Side-chain edits in a minibinder against a DUF6970 domain

The target is a DUF6970 domain-containing protein from Bacteroidota.

Target sequence: MKKVIVLIIFYTLLFSGCEKNNYDAPGCIKDKIREFTKTVICDSGASVSLYILNGKNVYVFSDGSCGADLGAAVYSEDCYSLGFLGGITGNTIIQGVKFYDKADFVKRIWKN

Starting minibinder sequence: MDIKDELIELFDYLEKDESLSPYLRRLLFSAKMNAKMLKRFGVPIPDEYKERFKEILMKAHDATDDEEVKEKIWKVVKKLQ

Backbone model:
């Protein structure tokens, strides 16, 4: 009994340690976030945010605005590029709809 | 050399050209930064970005009196076709 309880606590601690480095996102999106955070163009104002568009999770990678008119990349939960918002094109359309009118903000996953 | 790298290099060169207006130089800076953004995500340049890049490069082409600069711009514009 006591030896089994100790083993369960040990396994629980291992699993908790593994989650410390995980973002709340699918594995392929976690990989994109890790690369994004290493390569941000702006020193501050960059973020990754979760939205729901047409009942599906989508992920918005924004570089911030460090004196430039930068766009934000939008990815599906399967890591397909859905396009870019704003920037020098001024695009507002993702999957045929006005993104900020139709997508619901859920949370900020990361910011610098 | 990848086309995104060529765009970044050309926009950087043009942005530093003090013979161009301050407004045009800020536009070239923004174009450079958008090309860097596209390179970072590793995606093909979207058609709307290609059209906007060509538009900005043609503004610089028309603004400069330097025939060597005009030729540098044309070489890149042709690759965006």
């Amino acid at each position: 009994m006591k030896k089994v309880i100790v083993l369960i606590i040990f396994y629980t601690l291992l699993f908790s340690g593994c989650e410390k480095n995980n973002y709340d996102a699918p594995g392929c999106i976690k990989d994109k976030i890790r690369e994004f955070t290493k390569t941000v163009i702006c020193d501050s104002g960059a973020s990754v945010s979760l939205y729901i568009l047409n009942g599906k999770n989508v992920y918005v990678f924004s570089d911030g605005s460090c004196g430039a008119d930068l766009g934000a990349a939008v990815y599906s939960e399967d890591c397909y590029s859905l396009g870019f918002l704003g920037g020098i094109t001024g695009n507002t359309i993702i999957q045929g709809v006005k993104f900020y009118d139709k997508a619901d903000f859920v949370k900020r996953i990361w910011k610098n | 050399m990848d086309i995104k790298d060529e765009l970044i290099e050309l926009f950087d060169y043009l942005e530093k050209d003090e013979s161009l207006s301050p407004y045009l130089r800020r536009l070239l800076f923004s174009a450079k930064m958008n090309a860097k953004m596209l390179k970072r995500f590793g995606v093909p340049i979207p058609d709307e970005y290609k059209e906007r890049f060509k538009e900005i490069l043609m503004k610089a082409h028309d603004a400069t009196d330097d025939e060597e600069v005009k030729e540098k711009i044309w070489k890149v514009v042709k690759k965006l076709q």

All structures and effects on binding described here are a model's predictions, presumably reasonable but not measured.

The first variant combines K36R and F41Q in the binder's second helix, where K36 grazes target I41 and F41 packs against target F36, F61, A73, Y75 and F84. The pair is predicted to weaken binding. R36 packs on target I41, while Q41 hydrogen-bonds to target D63 and Y75 but packs only on A73 and F84. Lost aromatic packing is a plausible cause, although the two edits cannot be separated. The starting design remains the parent, the best design so far.

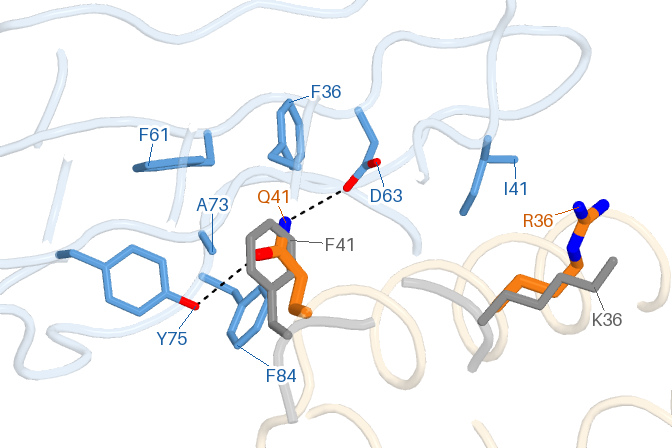
F41Q and K36R near target F36, I41, F61, D63, Y75 and F84, with old side chains gray, new ones orange and target residues blue. Throughout, dashed lines are the polar contacts of just the one model drawn; a bond that most other predictions lack is treated as absent in the text.

L38Y replaces a leucine in the same helix that rests on target F84. In this variant, predicted recognition of the target is far poorer than in the parent. Y38 still packs on F84, and binder Y49 gains hydrogen bonds to target T89 and the G86 backbone. These contacts do not explain the loss; one possibility is that the hydroxyl sits poorly in nonpolar surroundings.

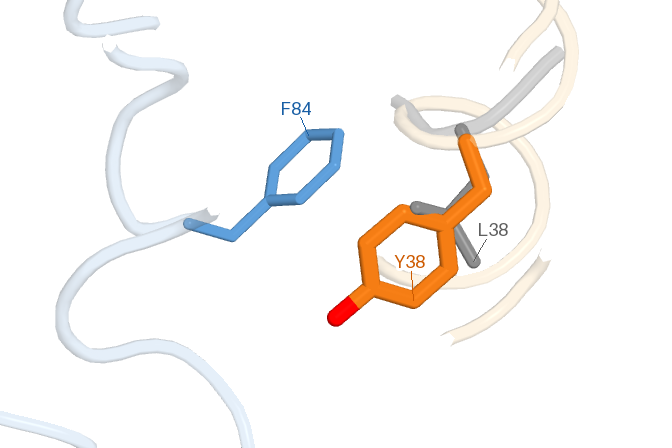
L38Y beside target F84.

M37Q changes the neighboring methionine, which packs on target G71 and F84. In comparison to the parent, the binder carrying M37Q shows a gain in predicted affinity. Glutamine keeps that packing, adds target L70, and hydrogen-bonds to D63 and the G71 backbone. Its amide probably satisfies polar groups that methionine only covers, with little change in size. This variant becomes the parent.

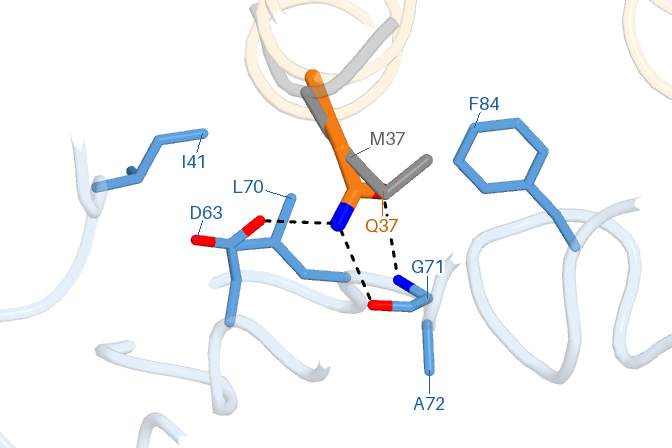
M37Q among target D63, L70, G71 and F84.

R40H alters a second-helix arginine that packs on target F36, T39 and I41, hydrogen-bonds to the T39 backbone and forms a salt bridge with D63. The edit leaves predicted affinity about as it is. H40 holds only the T39 contacts, while binder S30 and N34 gain hydrogen bonds to the backbone of target A68. Either the salt bridge contributes little or these gains offset its loss. The parent is retained.

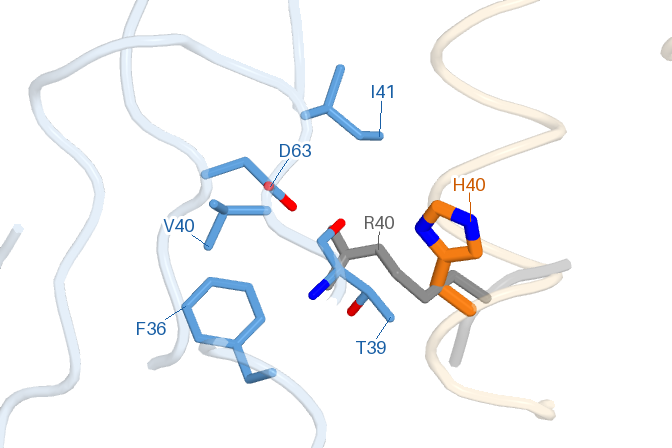
R40H with target F36, T39, I41 and D63.

The next variant pairs M33Q with F41K. In the second helix, M33 lies on target A68 and L70, and F41 occupies the largely aromatic patch around target F61 and Y75. Together the edits greatly weaken modelled binding. Q33 retains only A68, K41 only A73 and F84, and binder N34 loses its hydrogen bond to the backbone of target I88. Both edits trade hydrophobic side chains for polar ones and give up packing, so either could be responsible.

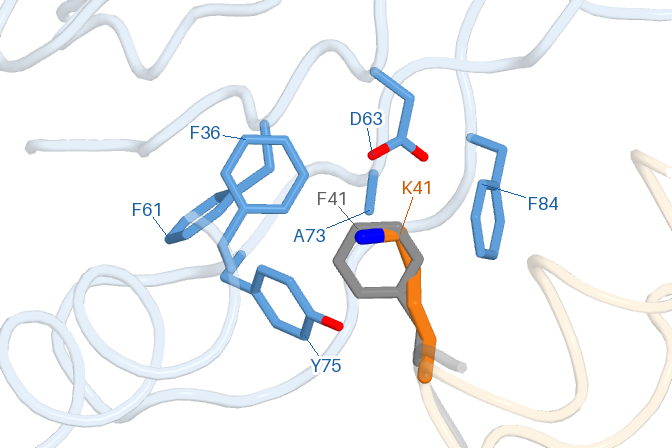
F41K facing target F36, F61, A73, Y75 and F84.

L38A and R40A shorten the leucine on target F84 and the arginine that contacts target F36, T39, I41 and D63. Predicted recognition of the target is much poorer than in the parent. The binder adopts a different pose, in which A38 touches target I88 and A40 has no stable partner. Removing so much side chain may leave too little to position the helix, though neither edit is isolated.

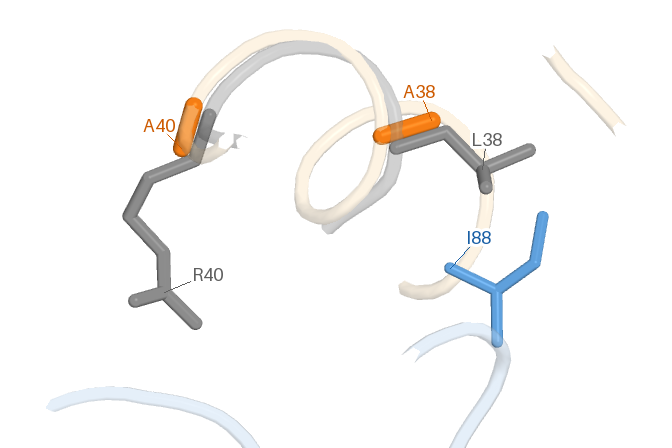
R40A and L38A with target I88, the parent binder overlaid on the variant's pose.

L38D puts an acidic residue in place of the leucine on target F84. The binder carrying it shows a large loss of computed affinity. The pose shifts again, and D38 merely brushes target T89. A short carboxylate is costly to strip of water and probably cannot substitute for nonpolar contact with an aromatic ring.

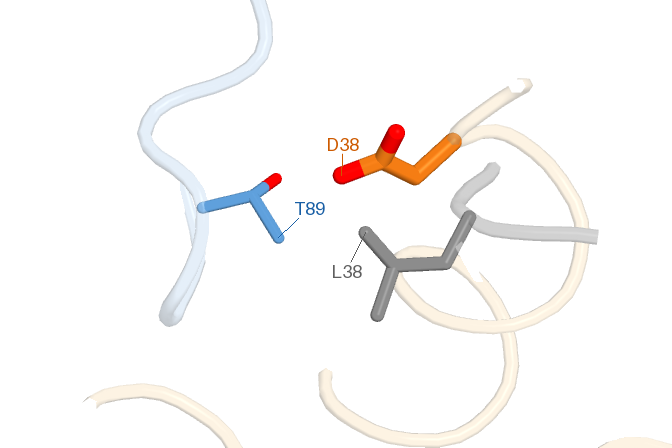
L38D with target T89, the parent binder overlaid on the variant's pose.

F41L substitutes leucine for the ring that touches target F36, F61, A73, Y75 and F84. This edit sharply lowers predicted affinity. L41 reaches only F84, and binder Q37 loses its own packing on that residue, while small gains elsewhere fail to compensate. Hydrophobicity alone thus seems insufficient: the patch appears to need the breadth of an aromatic ring, consistent with the glutamine and lysine variants.

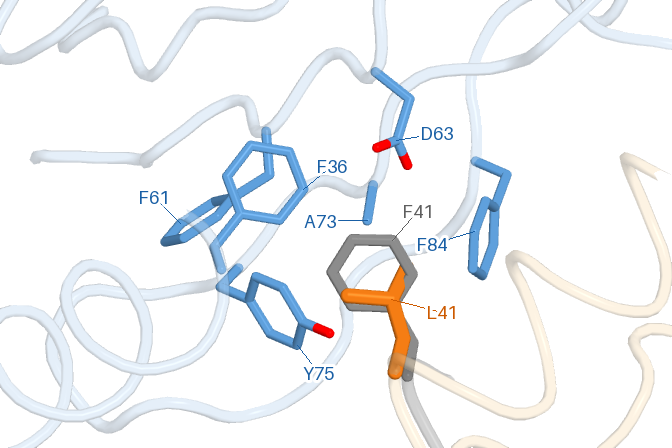
F41L facing target F36, F61, A73, Y75 and F84.

S30W and A31M enlarge two small second-helix residues. S30 lightly touches target A68, D69 and I88, and A31 only just reaches I88. The combination is expected to weaken binding severely. W30 packs on those same residues and hydrogen-bonds to the D69 backbone, and M31 packs on I88. However, binder N34 loses its bond to the I88 backbone and binder Q37 leaves target L70, suggesting that the added bulk displaces more useful contacts.

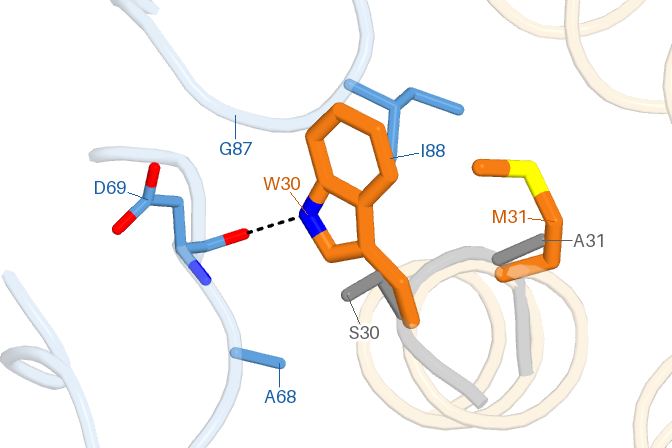
S30W and A31M against target A68, D69 and I88.

A31V changes only the alanine at the edge of target I88. In this variant, modelled recognition is far poorer than in the parent. Valine makes the same faint contact, and binder Q37 gains packing on target I41, so the contacts offer no explanation. The position may have little spare room, and a β-branched residue also suits a helix less well than alanine.

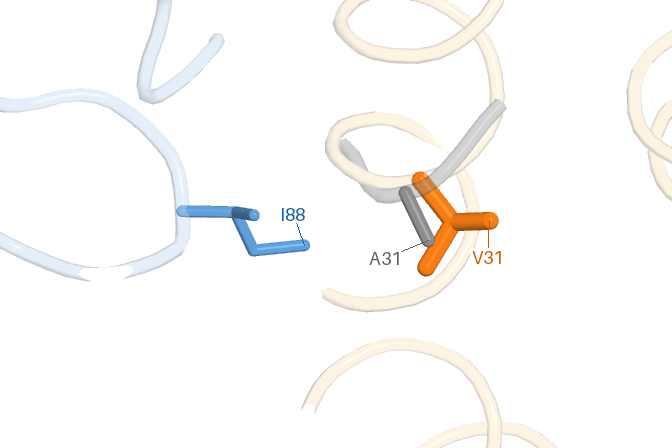
A31V beside target I88.

P22K replaces a proline early in the second helix that has no persistent contact with the target. Compared with the parent, the binder shows essentially no change in predicted affinity. K22 likewise finds no partner, as is reasonable for a position outside the interface, and the edit is not kept.

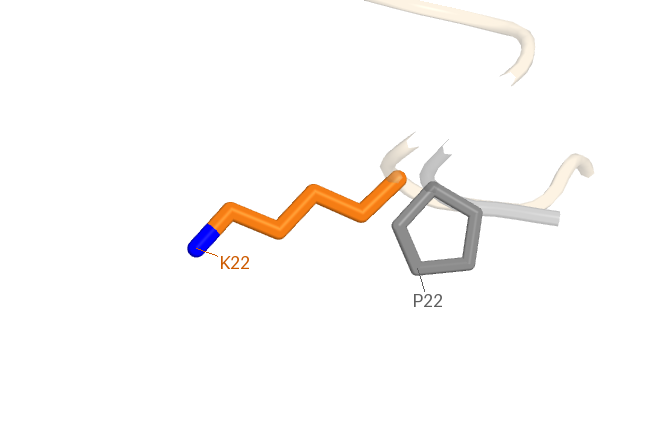
P22K, with no target residue close enough to be drawn.

N34Q and E48F are made together. N34, in the second helix, packs on target I88 and hydrogen-bonds to the backbones of D69 and I88; E48, in the third, lies on target T89. The pair strongly reduces predicted affinity. Q34 keeps the I88 contacts but loses the bond to D69, and F48 packs on T89 and N91. Binder M33, Q37 and Y49 all lose some packing. The longer amide may no longer fit between the two target loops, but F48 could share the responsibility.

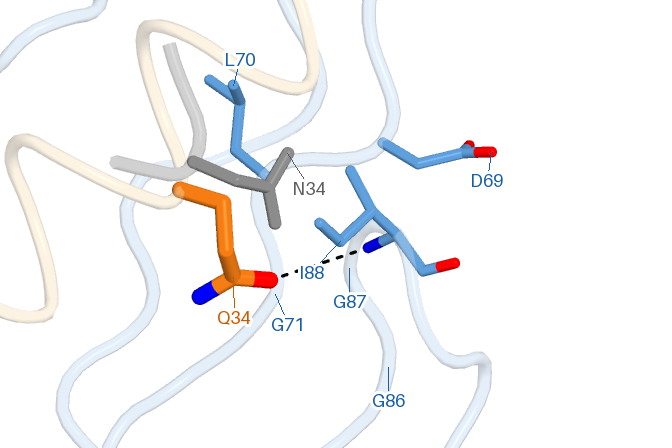
N34Q among target D69, L70, G87 and I88.

S30D and E48D place aspartates at the serine that skims target A68, D69 and I88 and at the glutamate on target T89. These edits strengthen predicted binding. D30 packs on D69 and hydrogen-bonds to its backbone, while D48 maintains the T89 contact. The new bond may outweigh repulsion between the nearby carboxylates of D30 and D69, although neither edit can be credited alone. Both pass into the new parent.

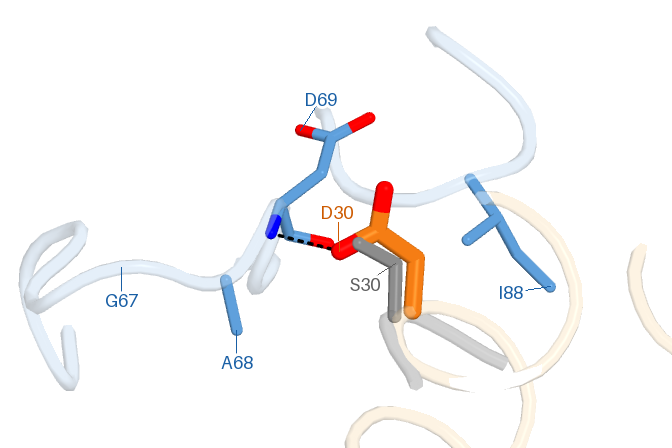
S30D beside target G67, A68, D69 and I88.

N34Y exchanges the asparagine that bridges the backbones of target D69 and I88 for tyrosine. Predicted recognition is much poorer than in the parent. The model cannot place this binder with confidence, so no new contacts can be assigned. As with glutamine, a larger side chain probably cannot reproduce the compact bridge.

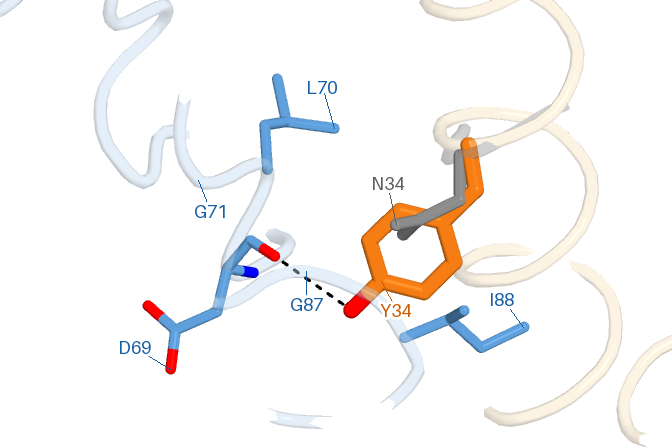
N34Y with target D69, L70, G71, G87 and I88.

Q37Y replaces the glutamine that packs on target L70, G71 and F84 and hydrogen-bonds to D63 and the G71 backbone. Relative to the parent, this binder shows a large loss of computed affinity. Y37 bonds to the backbones of target F61, G71 and A73, yet gives up the D63 hydrogen bond and L70 packing, and binder D30 no longer packs on target D69. The rigid ring may shift the helix, at a cost that its new bonds do not repay.

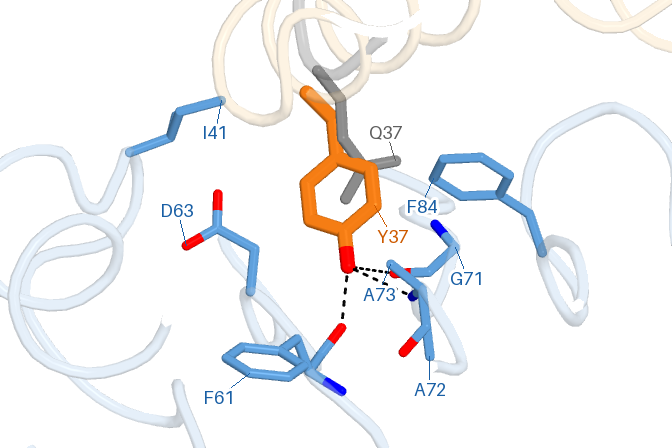
Q37Y among target F61, D63, G71, A73 and F84.

L38F introduces phenylalanine at the leucine that contacts target F84. The edit improves predicted affinity. F38 packs on F84, and binder Y49 gains hydrogen bonds to target T89 and the backbones of F84 and G86, although binder R40, V43 and D48 lose some packing. Ring-to-ring contact is a likely benefit. L38Y gave Y49 similar bonds in an earlier parent and fared much worse, which points to the hydroxyl as a liability. L38F is carried forward.

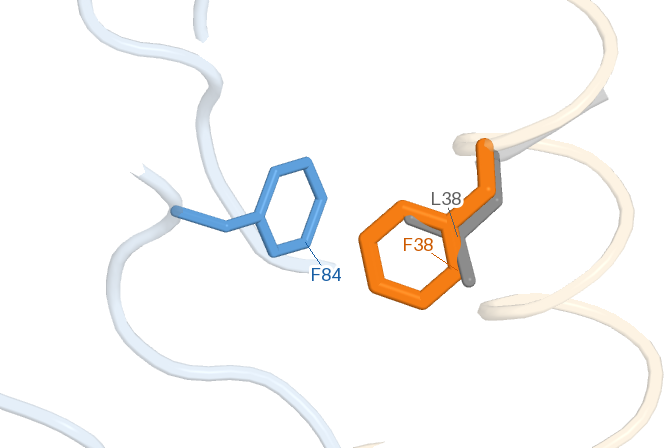
L38F beside target F84.

Y49F removes the hydroxyl from a third-helix tyrosine that packs on target F84, I88, T89 and N91 and makes the hydrogen bonds just described. It leaves modelled binding roughly unchanged. F49 loses those bonds but packs on target F84, G87, I88 and T89, and binder D48 now hydrogen-bonds to T89. The ring seems to matter more than its hydroxyl, though D48 may compensate. The parent keeps Y49.

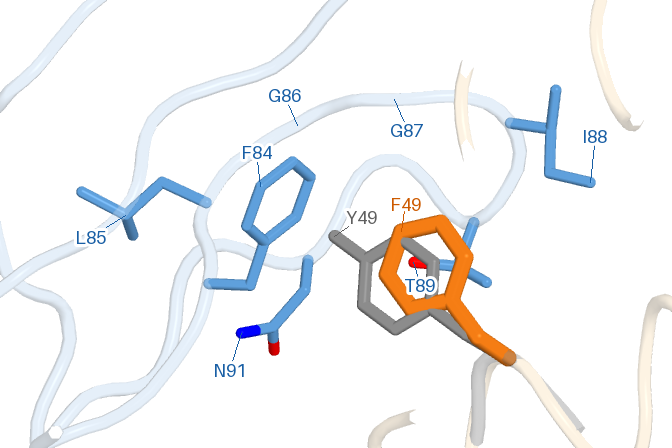
Y49F against target F84, G86, G87, I88, T89 and N91.

R26K changes a second-helix arginine that hydrogen-bonds to the backbone of target G67. Predicted recognition is about equal to that of the parent. K26 makes the same bond, suggesting that either long, basic donor serves, and R26 stays.

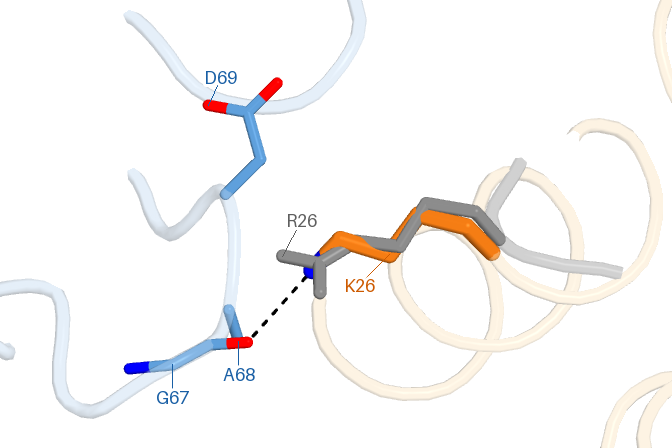
R26K near target G67, A68 and D69.

The best design overall carries S30D, M37Q, L38F and E48D. It has a confidently modelled interface and is predicted to bind far better than the starting design.

Final minibinder sequence: MDIKDELIELFDYLEKDESLSPYLRRLLFDAKMNAKQFKRFGVPIPDDYKERFKEILMKAHDATDDEEVKEKIWKVVKKLQ

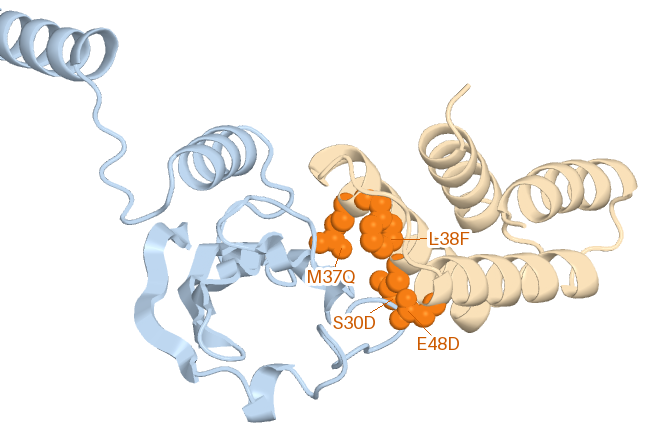
The final complex, with the target pale blue, the binder pale orange and side chains that differ from the start as orange spheres.

The predictions favor a binder whose second helix combines aromatic packing with closely fitted polar groups. Phenylalanine is preferred at binder position 41, against target F36, F61, A73, Y75 and F84, and at 38, against target F84. Binder position 34 favors asparagine, linking the backbones of target D69 and I88, and 37 favors glutamine, reaching target D63 and the G71 backbone. From the third helix, tyrosine or phenylalanine at 49 covers target F84, I88 and T89. Aspartates at binder positions 30 and 48 are favored as a pair, while 22, 26 and 40 tolerate lysine, lysine and histidine, respectively.

The same predictions argue against nonaromatic residues at binder position 41, short side chains or tyrosine at 38, tyrosine at 37, and enlargement of 31 or 34. Added contacts seem to help only when they leave the helix seated across the target's aromatic patch and adjoining loops.